# An Antibody on the Surface of CutA

The surface we are looking at belongs to CutA, a periplasmic divalent cation tolerance protein from Thermodesulfobacteriaceae. It combines two helical stretches rich in charged residues, a loop with accessible backbone, and a strand bearing aromatic side chains. Our binder, an antibody Fv, covers the helices mainly with its heavy chain, and the loop and strand with its light chain.

The target: MSGEVVLLYVTAGSQEEALKIAKTLVEERLCACVNVFPEISSIYWWEGKVQEDREAVLLVKTRREFAEKVKSRILEIHSYTCPCILEIPVIGGHEAFIDWILMETRSS

The starting antibody: VH: EVQLQQSGPELVKPGASVKMSCKASGYTFTQASIHWVKQKPGQGLEWIGFILPSTGDTKYNEKFKGKATLTSDKSSSTAYMELSSLTSKDSAVYYCARNDSDGYGLDYWGQGTTLTVSS VL: DVLMTQTPLSLPVSLGDQASISCRSSQSKSPHQLPTDVEWYLQKPGQSPKLLIYKSSNRASGVPDRFSGSGSGTDFTLKISRVEAEDLGVYYCFQKVGNQWTFGGGTKLEIK

This is the structural model for those sequences.
Amino acid sequence: MSGEVVLLYVTAGSQEEALKIAKTLVEERLCACVNVFPEISSIYWWEGKVQEDREAVLLVKTRREFAEKVKSRILEIHSYTCPCILEIPVIGGHEAFIDWILMETRSS
Amino acid sequence: EVQLQQSGPELVKPGASVKMSCKASGYTFTQASIHWVKQKPGQGLEWIGFILPSTGDTKYNEKFKGKATLTSDKSSSTAYMELSSLTSKDSAVYYCARNDSDGYGLDYWGQGTTLTVSS
Amino acid sequence: DVLMTQTPLSLPVSLGDQASISCRSSQSKSPHQLPTDVEWYLQKPGQSPKLLIYKSSNRASGVPDRFSGSGSGTDFTLKISRVEAEDLGVYYCFQKVGNQWTFGGGTKLEIK
């Protein structure tokens, strides 16, 4: 059943924003849980110059069929118009935890 | 079927406040946002803000901060907008619309509430 | 940078003509603010707006295939291949720009 679960890697401009997004996704049953990492350094090219930002990261644990709904909701509420949202396949894991993710993201 | 039923027309004096409602049915109220849109007579659409009924979180167009307050009530599946310190510039039709979590945009709209502010 | 420019403001047509409506958004100042997709809405006289196109190019349920959306980056277009009387009204594009949602100014599609 691991193929039915995905992890979404998401960046946000601050821990405060990341927590608001995380709470929305969980309360709307779009995911089972979210881990929030409060601060990372983001280093990247923009207009010929290397940029450095401080951001927060969300790791969203949900069923695969919800991935598009999660992306759409994040895009609606995110302060970025082009946030990092990457799907990471789950190829295995502790089965009881996988079953819990699937149970918490059932359609009701 | 999904419906958004808005409260009836309002005629108010300048300086007053008004609170209008948007009652949702036919879907799980806490799983979609409610957006509010202003349209003055003969003019275009202007986005006011949205509320997430799940958390109560809101976002506002900067133009409407301090003017509009968005709330909701999960038990009645109703979203509300309060407009304060009314002037003639607030006379308009106000719409509520649902933003579907499937990313289809504002797919269902209420019928609109007409607000007239006159002395 | 929060501007959404819609042209033309008025578009007189004959029935059966092709119509084309443009929206242009501001250029981004950072990769976090690269332009989003747009939505297109039609408001007929006396009615609430109705969703026509989402994610720039996908037709909403019940929308005829004579409507098509295209574009990327900062430039987006709605085309109507053969205008019918039921298509008359005001068209709006809608886009998230920064932390704000913004409608274009509207395009009134009307008979010559």

Numbering runs sequentially along each chain, without an antibody numbering scheme. Binder residues are labelled heavy or light; the rest are CutA's. Every structure here is predicted, and every effect comes from comparing computed interfaces, with nothing measured.

## The aromatic strand and its surroundings

Our first mutant combines heavy F50S with light S30D and L34Q, and it probably binds far worse. In the incumbent, our best design so far, heavy Phe50 rests on Ile77, while light Leu34 lies against Trp46 and Cys82. The mutant has no reliable placement, perhaps because two hydrophobic contacts turn polar together.

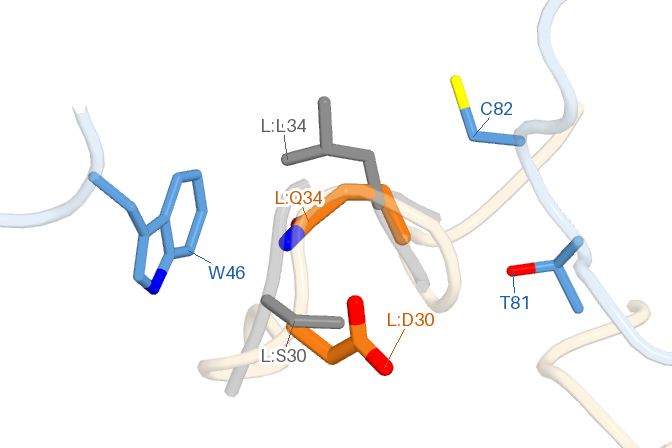
Light L34Q and S30D near Trp46, Thr81 and Cys82, with old side chains gray, new ones orange and target residues blue. The close-ups each come from a single predicted structure, whose polar contacts are dashed; the text goes by what most predictions agree on, which may be fewer bonds.

With light S28R, the predicted grip loosens. The serine only grazes Trp46, and the arginine finds no lasting partner. Heavy Phe50 even gains a contact with Glu76, so the contacts leave this loss unexplained.

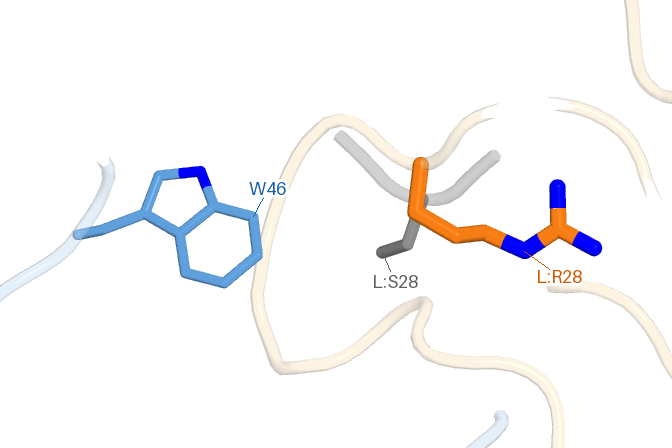
Light S28R beside target Trp46.

Next come heavy A32S and S101N with light V38P and S56T, and modelled binding underperforms the incumbent. Heavy Asn101 reaches Leu30, heavy position 32 still brushes Arg73, and neither light position makes steady contact. Elsewhere, light Gln33 loses hydrogen bonds to Ser79 and Thr81, which suggests an indirect cost.

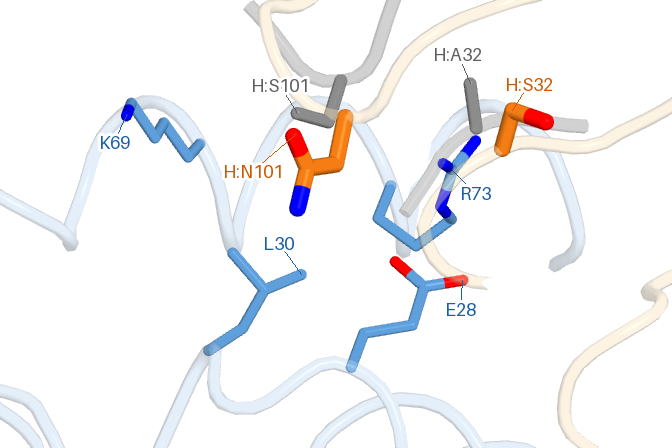
Heavy S101N and A32S among target Glu28, Leu30, Lys69 and Arg73.

According to the structural model, heavy K59P and D102E with light S30R leave binding about unchanged. The longer heavy Glu102 forms a salt bridge with Lys69, but heavy Pro59 gives up a hydrogen bond to the Ile77 backbone. Gain and loss may cancel, while light position 30 still only skims Trp46.

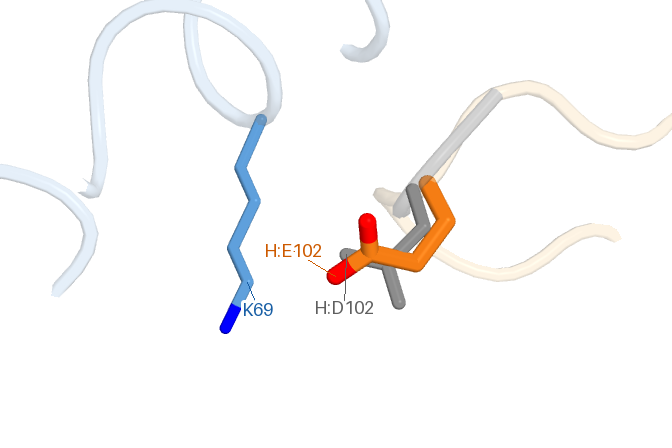
Heavy D102E beside target Lys69.

With heavy A32D and F50G and light K29A and P31I in place, the antibody plausibly binds far worse, and no dependable pose is predicted. Glycine removes the ring that covers Ile77, and isoleucine replaces the proline lying on Tyr44 and Trp46. We cannot apportion the loss among the four.

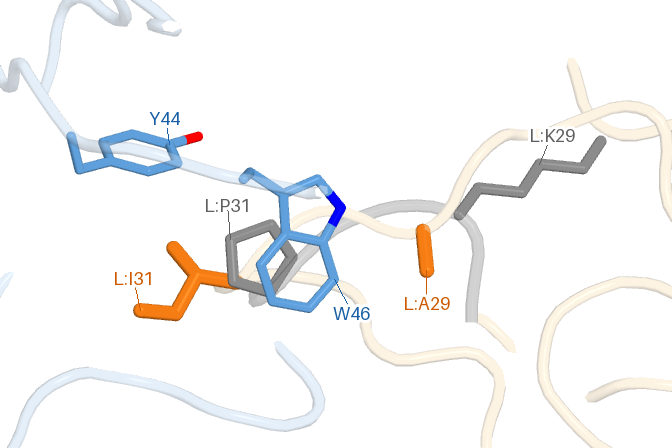
Light P31I and K29A beside target Tyr44 and Trp46.

Predicted binding with heavy S33K, S54W and S101T plus light P31R worsens sharply. In the incumbent, heavy Ser33 and Ser54 hydrogen-bond to Glu76 and Glu28, respectively. Bulky replacements may not fit there, although the mutant's placement is too uncertain to tell.

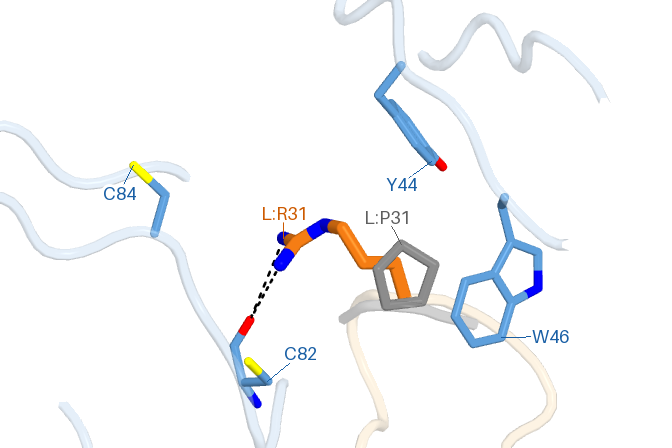
Light P31R among target Tyr44, Trp46, Cys82 and Cys84.

The mutant carrying heavy S33D with light L34Y and N99F probably binds far worse. It settles into no convincing pose. Aspartate puts a negative charge where the serine bonds to Glu76, so repulsion is one reasonable suspect.

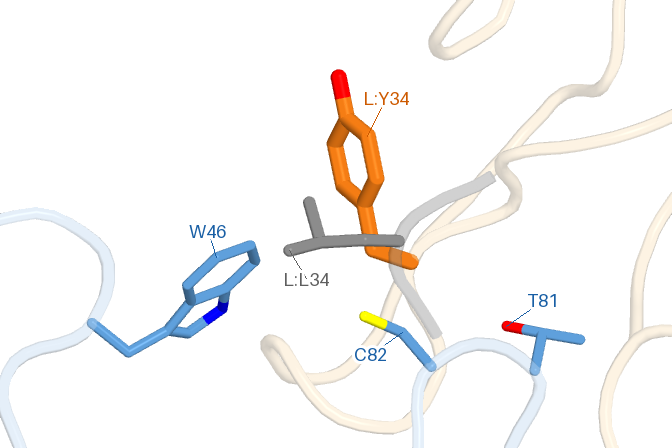
Light L34Y near target Trp46, Thr81 and Cys82.

Now take light L34R alone: the predicted grip tightens, and this becomes the incumbent. Leucine touches Trp46 and Cys82 and bonds through its backbone to Thr81; arginine here keeps only Cys82, though later models restore Trp46. These contacts do not explain the gain.

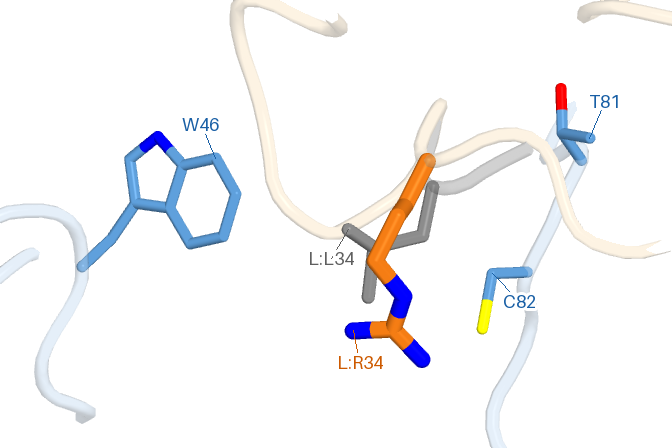
Light L34R near target Trp46, Thr81 and Cys82.

## The helix around Glu76

With heavy S33F and H35R plus light K29R and N99E, computed binding falls far below the incumbent's. Heavy Ser33 and His35 both hydrogen-bond to Glu76 beforehand, and afterward no trustworthy pose emerges. The larger side chains may crowd that glutamate.

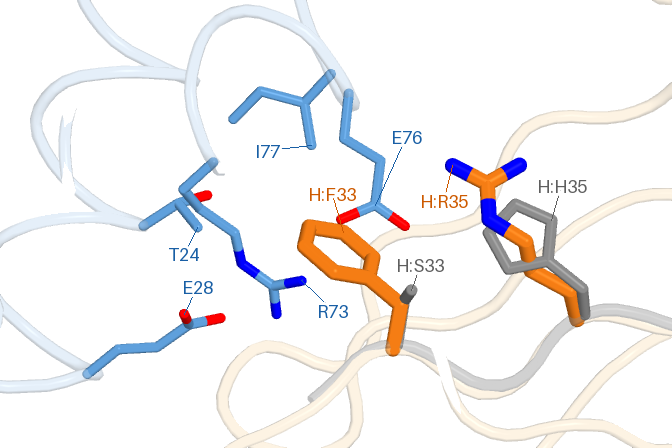
Heavy S33F and H35R, laid onto the earlier pose, near target Arg73, Glu76 and Ile77.

In the model, heavy S101L with light P31F, V97A and W101R increases binding, and we carry all four forward. Where heavy Ser101 rests only on Leu30, leucine also reaches Lys69 and Arg73, whose long hydrocarbon stems may suit it. Light Arg101 trades packing against Glu76 for a hydrogen bond to its backbone. Light Phe31 keeps Tyr44 and Trp46, light Ala97 stays marginal, and heavy Tyr104 gains a hydrogen bond to Glu68. No single substitution can claim the credit.

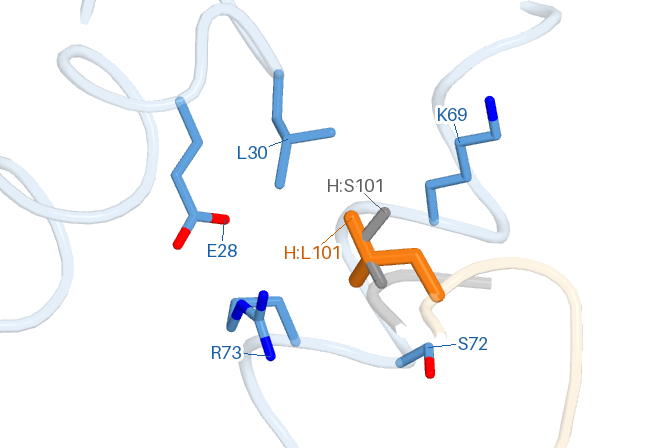
Heavy S101L among target Leu30, Lys69, Ser72 and Arg73.

Given heavy F50R and S54N with light N99G and R101P, the antibody is expected to bind far worse. Its position becomes uncertain. The ring against Glu76 and Ile77 is gone, and proline cannot donate the hydrogen bond that light Arg101 makes; either could matter.

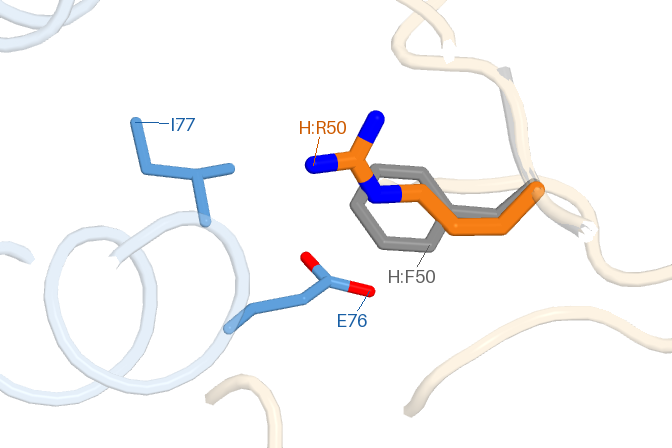
Heavy F50R, laid onto the earlier pose, beside target Glu76 and Ile77.

## The loop from His78 to Cys82

Modelled binding with light H32R, R34G and K96R worsens greatly. Light Arg32 exchanges a hydrogen bond to Asp53 for a salt bridge with Glu55, and light Arg96 adds bonds to the target's backbone. But glycine gives up the packing on Trp46 and Cys82, and heavy Tyr104 loses Glu68. Apparently the new polar contacts cannot compensate.

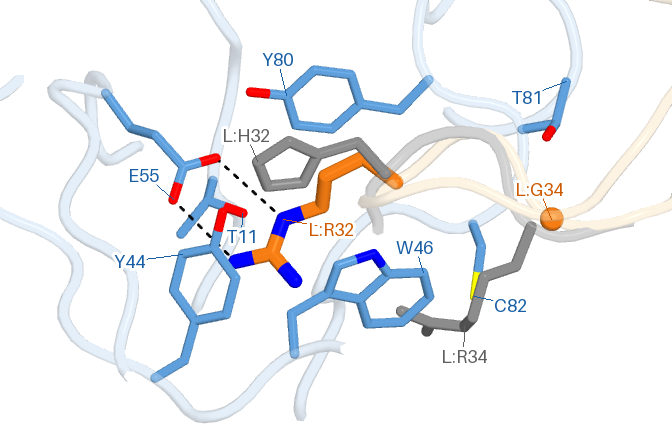
Light H32R and R34G near target Trp46, Glu55, Tyr80, Thr81 and Cys82.

The mutant with heavy Y104N and light Q33S and K96Q probably binds far worse. All three side chains shrink. Heavy Asn104 loses Glu68 and Ser72, light Ser33 keeps only a backbone bond to Thr81, and light Gln96 no longer bonds to Tyr80. Reach seems to matter here.

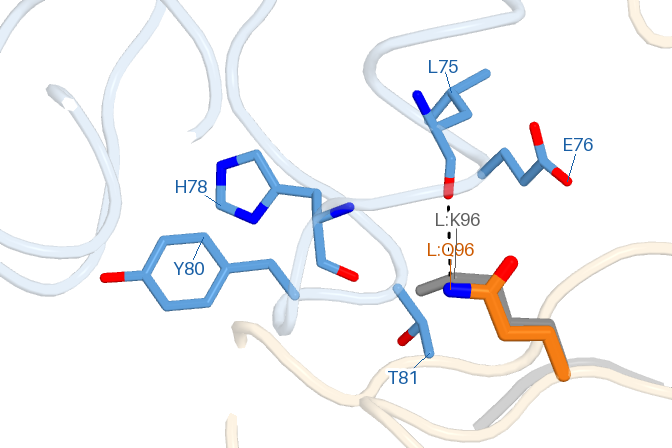
Light K96Q among target Leu75, Glu76, His78, Tyr80 and Thr81.

## The helical face under the heavy chain

With heavy K59Y and N99R plus light S56T, the computed grip tightens, giving us a new incumbent. Heavy Tyr59 swaps a hydrogen bond to the Ile77 backbone for packing against Lys20 and Ile77. Heavy Arg99 turns a hydrogen bond with Glu76 into a salt bridge. Light Thr56 makes no stable contact, so the heavy pair is the likelier explanation.

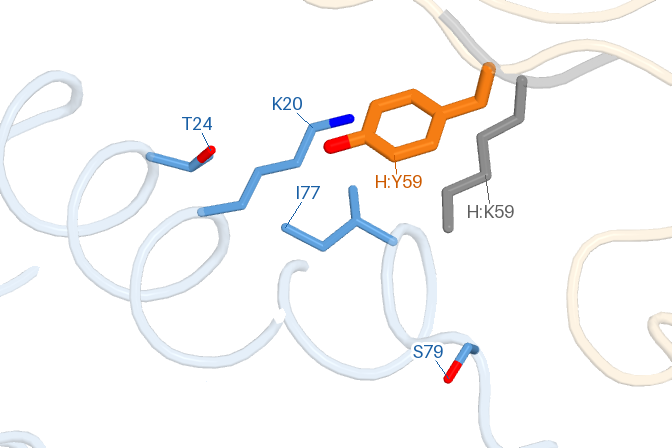
Heavy K59Y near target Lys20, Thr24, Ile77 and Ser79.

The heavy L52F mutant's predicted binding underperforms the incumbent by a wide margin. Both side chains lean on Arg73, but heavy Thr55 loses Thr24 while heavy Gly103 gains a backbone bond to Ser72. The ring may displace its neighbors, though such modest changes hardly explain so large a loss.

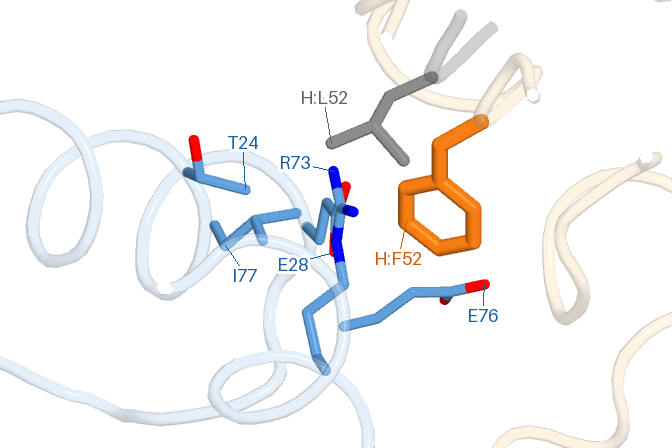
Heavy L52F among target Thr24, Glu28, Arg73, Glu76 and Ile77.

According to the model, heavy S33K and Y104F with light R34F greatly decrease binding. No credible pose remains. Lysine may be too long for the serine's place beside Glu76, heavy Phe104 lacks the hydroxyl for Glu68, and the arginine against Trp46 and Cys82 is gone.

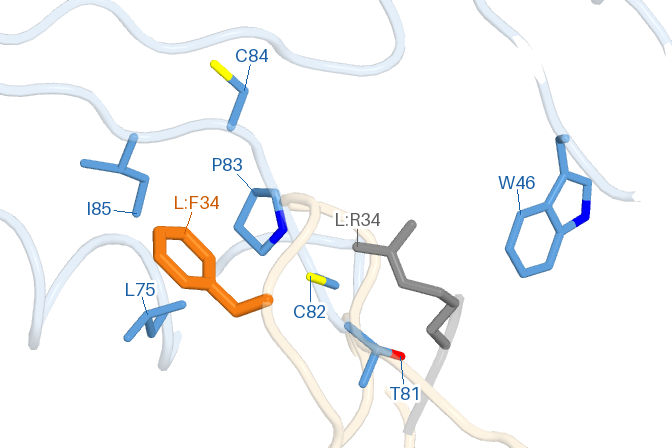
Light R34F, laid onto the earlier pose, near target Trp46, Thr81 and Cys82.

## The whole interface

Our best design carries heavy K59Y, N99R and S101L with light P31F, L34R, S56T, V97A and W101R. It is predicted to bind far better than the starting antibody, with a confidently modelled interface.

Its sequence: VH: EVQLQQSGPELVKPGASVKMSCKASGYTFTQASIHWVKQKPGQGLEWIGFILPSTGDTYYNEKFKGKATLTSDKSSSTAYMELSSLTSKDSAVYYCARRDLDGYGLDYWGQGTTLTVSS VL: DVLMTQTPLSLPVSLGDQASISCRSSQSKSFHQRPTDVEWYLQKPGQSPKLLIYKTSNRASGVPDRFSGSGSGTDFTLKISRVEAEDLGVYYCFQKAGNQRTFGGGTKLEIK

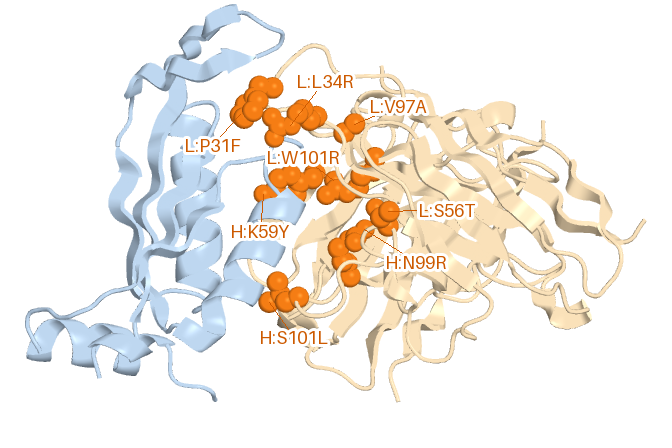
The final complex, with CutA pale blue, the antibody pale orange and side chains that differ from the start as orange spheres.

So what does CutA want? The predictions favor surrounding Glu76 with hydrogen bonds from heavy Ser33 and His35, a positive charge from heavy Arg99, and a bond to its backbone from light Arg101. Along the helices, they favor aromatic rings at heavy 50 and 59, leucines at heavy 52 and 101, and hydroxyls at heavy 54 and 104 for Glu28 and Glu68.

On the loop, they favor light His32 and the long hydrogen-bond donors light Gln33 and Lys96. Beside Trp46, a nonpolar ring fits at light 31, and arginine is preferred to leucine at light 34.

They argue directly against phenylalanine at heavy 52 and arginine at light 28. They also discourage replacing heavy Ser33 or Phe50: every mutant that does so loses its reliable pose, although each carries other substitutions too.